# Antibody loops on a polyhydroxyalkanoic acid synthase

The starting design is an antibody Fv that sits across loops and a short helical stretch of its target, a polyhydroxyalkanoic acid synthase from Sorangium (possibly a single domain of it). Every complex here is a computer model, and every binding outcome is a prediction rather than a measurement.

Target: MNHTVHHDLNDEEAKSAVLRAMAKYCDRYAEYAPSIFWSDERRADLALSFKGFTLSGRLELRPRAVDFAIDMPLPLRMFNRMAIAAIDAEVRRCIDDAHRDRARRRAPSAVAQEAL

Starting design: VH: EVQLVESGPALVKPTQTLTLTCSFSGFSLSTSVAIDSWIRQPPGKALEWLALILVYESKNYITYSSSLKTRLTISKDTSKSQVVLTMTNMDPVDTATYYCARLTYSEENPDEIKMLWGRGTLVTVSS VL: QPVLTQPPSASGTPGQRVTISCSGSSSDIDVLNISWYQQVPGTAPKLLIYGDDERQSGVPDRFSGSKSATSASLAISGLQSEDEADYYCAASLFFPDLVTVFGGGTKLTVL

Backbone model:
Amino acid sequence: MNHTVHHDLNDEEAKSAVLRAMAKYCDRYAEYAPSIFWSDERRADLALSFKGFTLSGRLELRPRAVDFAIDMPLPLRMFNRMAIAAIDAEVRRCIDDAHRDRARRRAPSAVAQEAL
Amino acid sequence: EVQLVESGPALVKPTQTLTLTCSFSGFSLSTSVAIDSWIRQPPGKALEWLALILVYESKNYITYSSSLKTRLTISKDTSKSQVVLTMTNMDPVDTATYYCARLTYSEENPDEIKMLWGRGTLVTVSS
Amino acid sequence: QPVLTQPPSASGTPGQRVTISCSGSSSDIDVLNISWYQQVPGTAPKLLIYGDDERQSGVPDRFSGSKSATSASLAISGLQSEDEADYYCAASLFFPDLVTVFGGGTKLTVL
Repeated sequence: MNHTVHHDLNDEEAKSAVLRAMAKYCDRYAEYAPSIFWSDERRADLALSFKGFTLSGRLELRPRAVDFAIDMPLPLRMFNRMAIAAIDAEVRRCIDDAHRDRARRRAPSAVAQEAL
Repeated sequence: EVQLVESGPALVKPTQTLTLTCSFSGFSLSTSVAIDSWIRQPPGKALEWLALILVYESKNYITYSSSLKTRLTISKDTSKSQVVLTMTNMDPVDTATYYCARLTYSEENPDEIKMLWGRGTLVTVSS
Repeated sequence: QPVLTQPPSASGTPGQRVTISCSGSSSDIDVLNISWYQQVPGTAPKLLIYGDDERQSGVPDRFSGSKSATSASLAISGLQSEDEADYYCAASLFFPDLVTVFGGGTKLTVL
């Protein structure tokens, strides 16, 4: 099952947002041996191991978009839409966080400079 | 088409063990992956899910109702096209119609689920 | 395992729209798959809605499902006398275990 999340971040900001979402994914599902494997600079394979099932997915970074796909084992396909919705929500949350962080970096504070 | 038929005793005495068998028949018995369940319904009361079994890629996944877990055992014999439920220490409150059900996926549209139910078998627990 | 709560009864007249609610009790409700079943007395249940809002093949489009974070609803528009039945919500959960649970059921009376 395929899904796309659109954003207004540049490529570096978008990759940072996705890496934070993937770290949260690894933390949330730590007991299920989560794995992330980047096949190149834009594409990653994701996997979980749950009670002998392998739950897998793919992610691709494009300009102003993040594509992802979920490959549930055949008997568990009824959960595809819920898995997509959960990932969409987390990725959007991380994109929103990145937008706020971008605004802070563009206007560096006098306090940060004083801490030098 | 696939049909499900529950079989077992209609009358069980208190403390006895109930064994129910769900038999699957039809032209496409082995063509799909499925989640098989047992559900019961006391007369005039709500449906209660009991257990499920999923066999996929030679691995078994089994889950029981948390309130009945210690009394239930589910198994599947694919060579006989059967799913078996065993429930220990039967009590009159366990009097119910027992259903087996199969959740599978449409061959024509793999995103569509199909839910098949047996007709149910009434089990009375009485002295 | 989650607990699903339904009103014990609902009623309407022919042609009306009725809504049957299904409320969850758990903080992890957003990972539930909600299904709805119709049971005419003396028969096995019949699947109406799966995946929160998908109608089973052969179910009239006057039946619809929806879900929010902690509750789900079955709506029946254009109520007909043959809609008089018991209606059950059911939830399927994948983590931490694959389970299915039923709500307490709602007896729908067509007046």

Numbering runs sequentially along each chain. Binder residues are labelled heavy or light, and all others belong to the target.

The heavy chain covers the target's Phe53 and its loop from Pro73 to Pro75, and reaches Arg77 and Met78. The light chain rests on Phe79 and a hydrophobic patch around Phe50, with salt bridges to Lys51 and Arg81. Each variant is built from, and compared with, the best design so far, called the parent sequence.

## Heavy CDR3

Q: What does heavy p.Glu112Gly do?

A: Predicted affinity falls. Neither side chain holds a steady target contact, though heavy Lys59 loses its hydrogen bond to the Gly52 backbone. Glycine may loosen the loop, but the local contacts offer no explanation. The starting design remains the parent sequence.

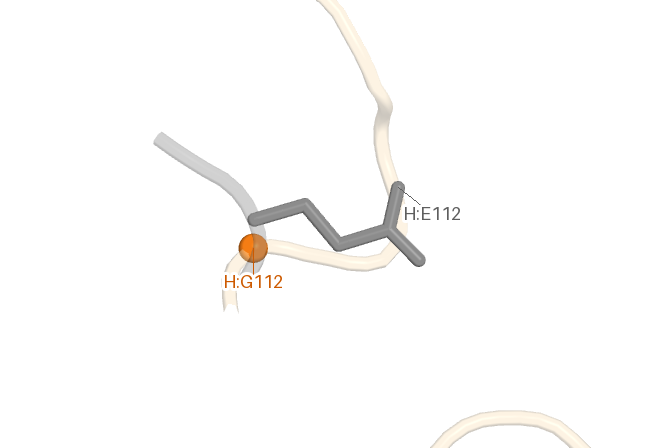
Heavy p.Glu112Gly, with no target residue near enough to draw; close-ups show old side chains in gray, new ones in orange and target residues in blue. Throughout, dashed lines are the polar contacts of just the one model drawn; the text counts only contacts that most of the models share.

Q: How does heavy p.Tyr105Val fare alongside light p.Glu54Asp, in CDR2?

A: The pair brings a steep fall in predicted affinity and is dropped. Heavy Tyr105 lies against Pro75 and Arg77 and hydrogen bonds to the backbone of Pro75, Arg77 and Met78. Valine, short and nonpolar, only grazes Arg77. Light Asp54 keeps the salt bridge to Arg81, so the missing tyrosine is the likelier cause.

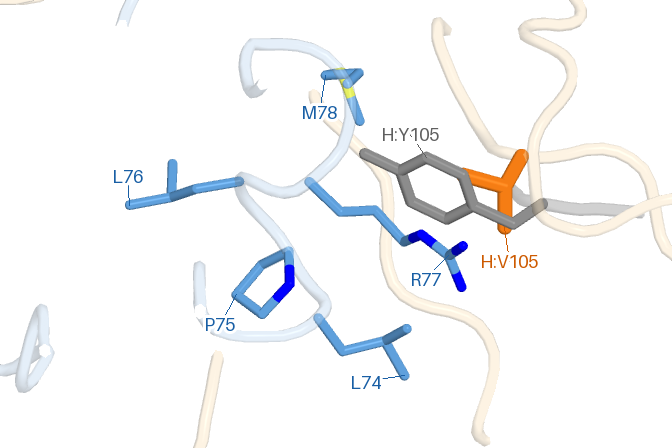
Heavy p.Tyr105Val beside target residues Leu74 to Met78.

## Light CDR1 and CDR3

Q: What happens with light p.Asn33Ala and light p.Phe94Trp?

A: Predicted affinity falls, and neither swap is kept. Light Ala33 still touches Phe79 but cannot make asparagine's hydrogen bond to the Met78 backbone. Light Trp94 meets the same Phe50, Leu55, Leu76 and Phe79 as phenylalanine. Elsewhere, backbone hydrogen bonds appear at Lys51 and vanish at Gly52, Arg77 and Arg81. The bigger ring may nudge the binder, although the two effects cannot be separated.

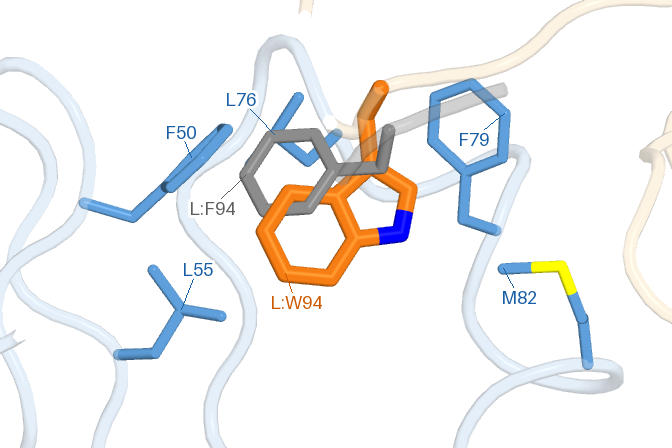
Light p.Phe94Trp among the target's Phe50, Leu55, Leu76, Phe79 and Met82.

Q: What about light p.Phe94Leu with heavy p.Asp111Gln, in CDR3?

A: Predicted affinity rises, making this variant the parent sequence. Light Leu94 gives up Leu55 but keeps Phe50, Leu76 and Phe79. Heavy Gln111 brushes Arg77, whereas aspartate has no lasting contact. A smaller hydrophobic side chain may fit the patch more comfortably, but either swap could be responsible.

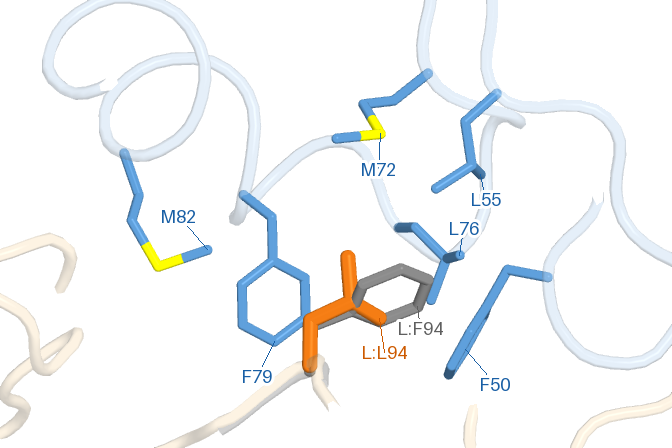
Light p.Phe94Leu with the target's Phe50, Leu55, Leu76 and Phe79 nearby.

## The CDR2 loops and their partners

Q: Where do light p.Asp53Glu and light p.Leu98Asn, in CDR2 and CDR3, lead?

A: To a large fall in predicted affinity, so the parent sequence stands. In the parent, light Asp53 pairs with Arg81 and light Leu98 leans on Phe79. The variant cannot be placed reliably, leaving its contacts unknown. Glutamate's extra length could misplace the charge, or polar asparagine could be a poor neighbour for the aromatic ring.

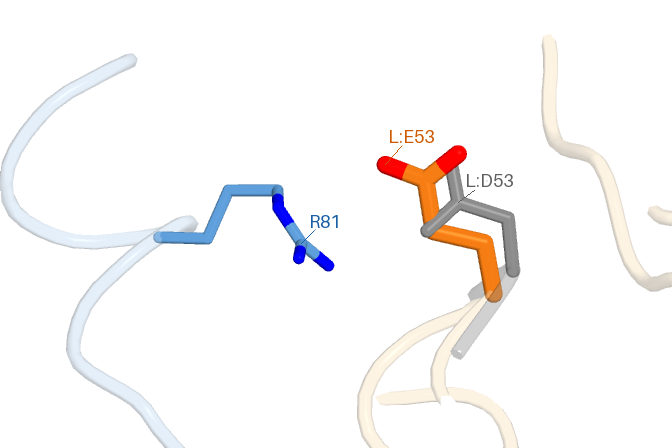
Light p.Asp53Glu near the target's Arg81.

Q: What comes of heavy p.Tyr56Gly and heavy p.Tyr61Arg, both in CDR2?

A: Predicted affinity falls sharply, and both are discarded. Heavy Tyr56 covers Phe53, Leu74 and Pro75, while heavy Tyr61 covers Phe50, Lys51 and Phe53. The model settles on no trustworthy arrangement for this variant. Removing two rings plausibly strips away much of the hydrophobic contact, and arginine would bring positive charge near Lys51.

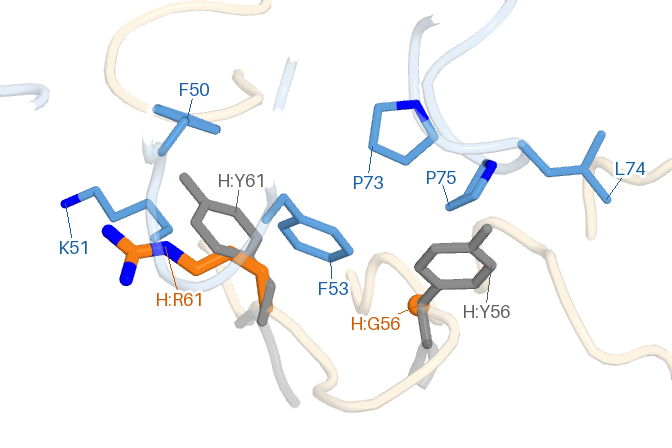
Heavy p.Tyr61Arg and p.Tyr56Gly laid onto the earlier design's pose, near the target's Phe50, Lys51, Phe53 and Pro73 to Pro75.

## Around the target's Met78 and Phe79

Q: What is the effect of light p.Asn33Val, in CDR1?

A: Predicted affinity rises, and the swap joins the parent sequence. Valine forfeits the hydrogen bond to the Met78 backbone but stays against Phe79. Its branched, nonpolar side chain probably suits that ring better than an amide does. It also offers more surface than the earlier alanine, which was never tried alone.

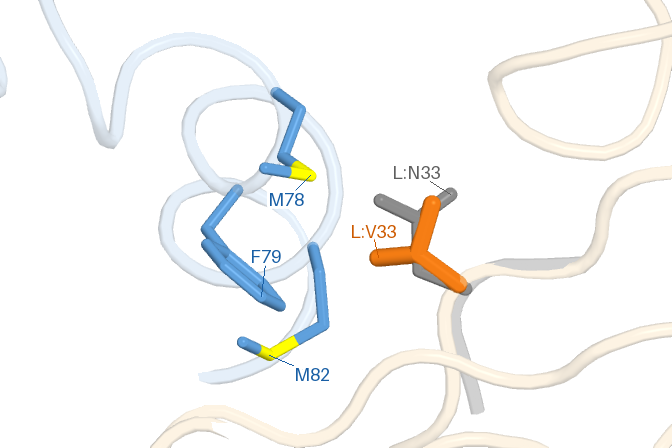
Light p.Asn33Val next to the target's Met78, Phe79 and Met82.

Q: What does heavy p.Tyr105Gln do by itself?

A: It causes a large fall in predicted affinity and is set aside. The tyrosine's packing on Pro75 and Arg77 and its hydrogen bonds to the Pro75 and Met78 backbone give way to contact with Leu74. Heavy Pro110 also loses its backbone bond to Arg77. Glutamine can form hydrogen bonds, but like valine it seems unable to replace a long, rigid ring with a polar tip.

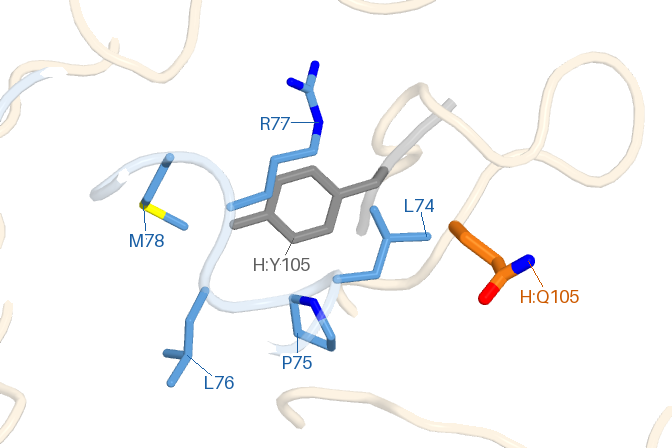
Heavy p.Tyr105Gln alongside target residues Leu74 to Met78.

Q: And heavy p.Ile113Gly, further along CDR3?

A: Predicted affinity falls a long way, leaving the parent sequence unchanged. Isoleucine only skims Met78, so losing that touch hardly explains the result. However, heavy Tyr105 loses its bond to the Met78 backbone, and heavy Leu54 and Tyr56 come off Phe53. The isoleucine may brace the loop that positions the heavy chain.

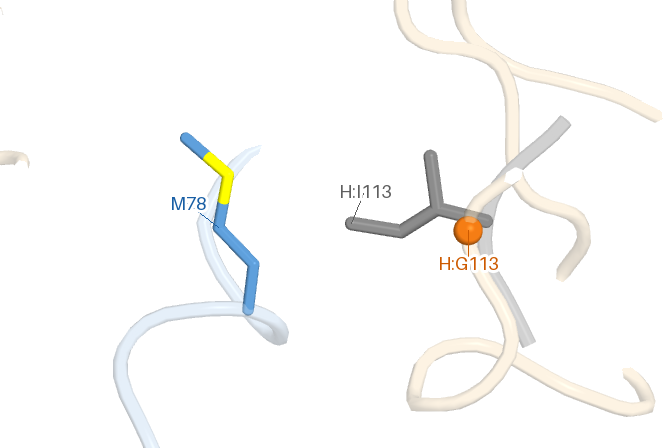
Heavy p.Ile113Gly near the target's Met78.

Q: How do light p.Ser92Trp and light p.Leu93Glu perform in CDR3?

A: Predicted affinity rises, and both enter the parent sequence. Light Ser92 touches only Phe79, while tryptophan spans Met78 and Phe79. Light position 93 stays at the fringe of Phe79 with either side chain, and light Leu98 gains contact with Leu76. A broad ring over two hydrophobic residues is an appealing explanation, but no variant isolates it.

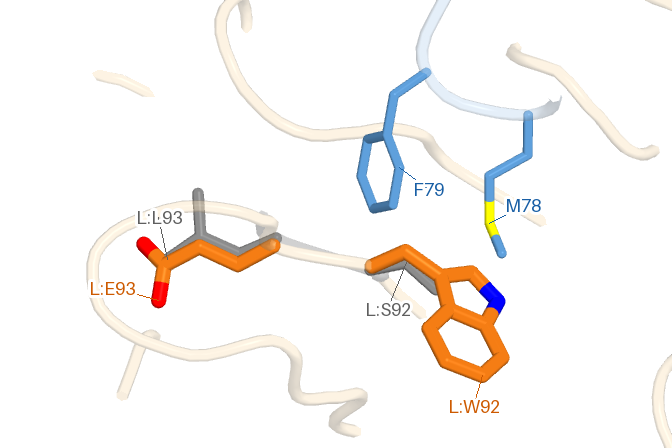
Light p.Ser92Trp and p.Leu93Glu by the target's Met78 and Phe79.

## The target's Phe50 and Phe53

Q: What follows from heavy p.Tyr105Gln combined with light p.Phe95Leu?

A: A marked fall in predicted affinity, so neither carries forward. Heavy Gln105 again trades the tyrosine's network for Leu74. Light Leu95 retains Tyr29, Tyr32 and Phe50 but no longer reaches Leu48 or Leu55. Since the glutamine is already costly alone, the leucine's share is unclear.

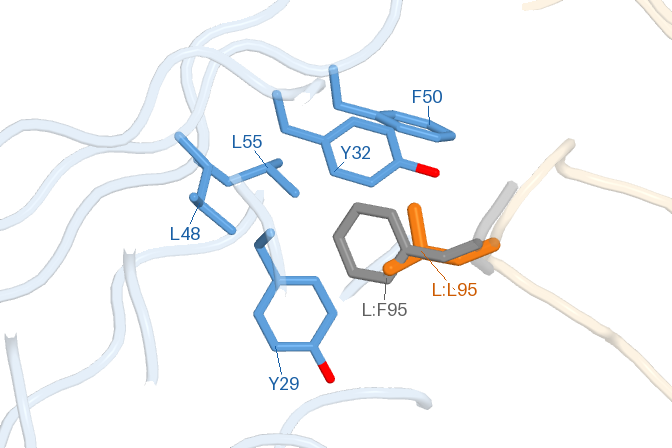
Light p.Phe95Leu facing the target's Tyr29, Tyr32, Leu48, Phe50 and Leu55.

Q: What do heavy p.Leu54Gly and heavy p.Leu103Phe, in CDR2 and CDR3, change?

A: Predicted affinity holds about level, and the parent sequence stays. Heavy Gly54 loses leucine's contacts with Phe53 and Pro75, while heavy Phe103 sits on Met78 as its predecessor does. Heavy Tyr56 picks up Pro73, which may offset some of the loss.

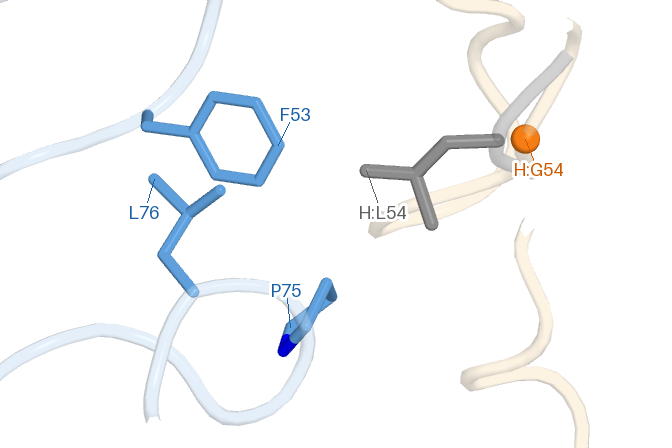
Heavy p.Leu54Gly near the target's Phe53, Pro75 and Leu76.

## The target's Arg81

Q: What if heavy p.Leu54Gly comes with light p.Gly51Glu, in CDR2?

A: There is little change in predicted affinity, and the pair is not adopted. Heavy position 54 again loses its contacts, and heavy Tyr105 slips off Pro75. Light Glu51 keeps the backbone hydrogen bond to Arg81 and adds contact with Met78, but forms no salt bridge. Heavy Leu54 looks dispensable, unless its partner swap compensates in both variants.

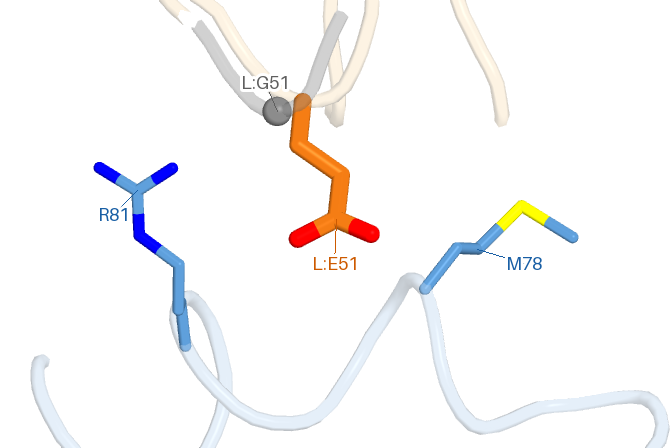
Light p.Gly51Glu beside the target's Met78 and Arg81.

Q: How does light p.Glu54Leu compare?

A: Predicted affinity is essentially unchanged, so the parent sequence keeps its glutamate. The salt bridge to Arg81 shrinks to a faint touch from leucine. That bridge apparently adds little, perhaps because light Asp53 already supplies a negative partner.

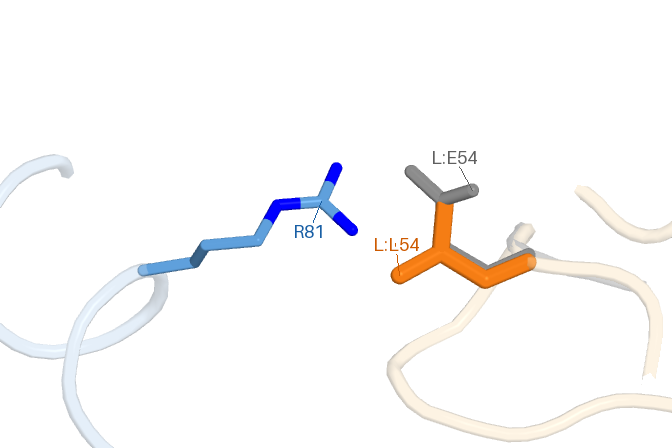
Light p.Glu54Leu near the target's Arg81.

## The two CDR3 loops

Q: What results from heavy p.Gln111Ile with light p.Leu94Tyr?

A: Predicted affinity falls heavily, and both are left out. Heavy Ile111 still brushes Arg77 but loses glutamine's slight touch on Met1. Light Tyr94 adds Leu55 to leucine's contacts, yet light Phe95 loses Leu55, and heavy Tyr105 and Pro110 lose their bonds to Arg77. Crowding at light 94 would fit the tryptophan and leucine results too, though each comes with a second swap.

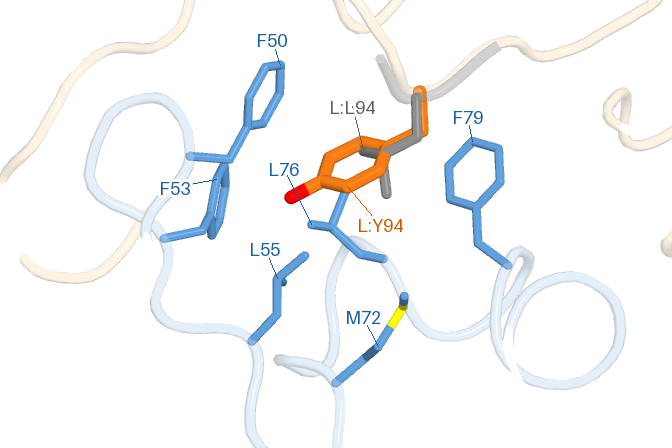
Light p.Leu94Tyr among the target's Phe50, Phe53, Leu55, Met72, Leu76 and Phe79.

## The whole interface

The best design carries heavy p.Asp111Gln with light p.Asn33Val, p.Ser92Trp, p.Leu93Glu and p.Phe94Leu. Its predicted affinity is far above that of the starting design, and its interface is modelled with confidence.

Final design: VH: EVQLVESGPALVKPTQTLTLTCSFSGFSLSTSVAIDSWIRQPPGKALEWLALILVYESKNYITYSSSLKTRLTISKDTSKSQVVLTMTNMDPVDTATYYCARLTYSEENPQEIKMLWGRGTLVTVSS VL: QPVLTQPPSASGTPGQRVTISCSGSSSDIDVLVISWYQQVPGTAPKLLIYGDDERQSGVPDRFSGSKSATSASLAISGLQSEDEADYYCAAWELFPDLVTVFGGGTKLTVL

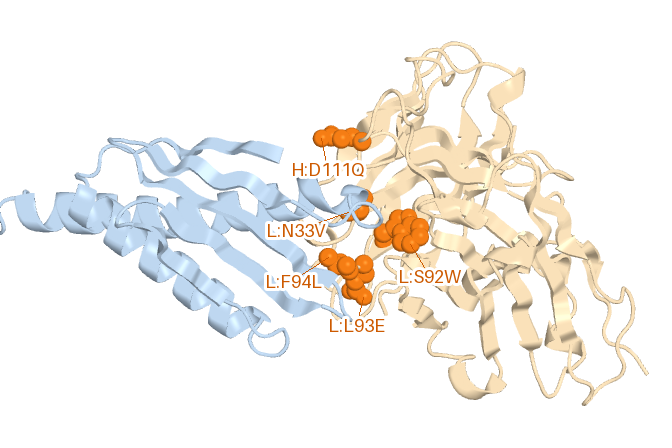
The final complex, with the target in pale blue, the binder in pale orange and side chains that differ from the start as orange spheres.

## What this target wants

The predictions favor tyrosine at heavy 105, packing and hydrogen bonding along the target's Pro75 to Met78. They also favor nonpolar cover over Met78 and Phe79: valine at light 33 and, on evidence from paired swaps, tryptophan at light 92 and leucine at light 94 and 98. Light Phe95 spans the patch around Phe50, while heavy Tyr56 and Tyr61 flank the target's Lys51 to Phe53 and are best not replaced together.

Light Asp53 and Asp97 provide acidic partners for Arg81 and Lys51, whereas light 54 need not be charged. Heavy 54 also appears tolerant. The models argue against glycine at heavy 112 or 113, against valine or glutamine at heavy 105 and, more tentatively, against bulky aromatics at light 94.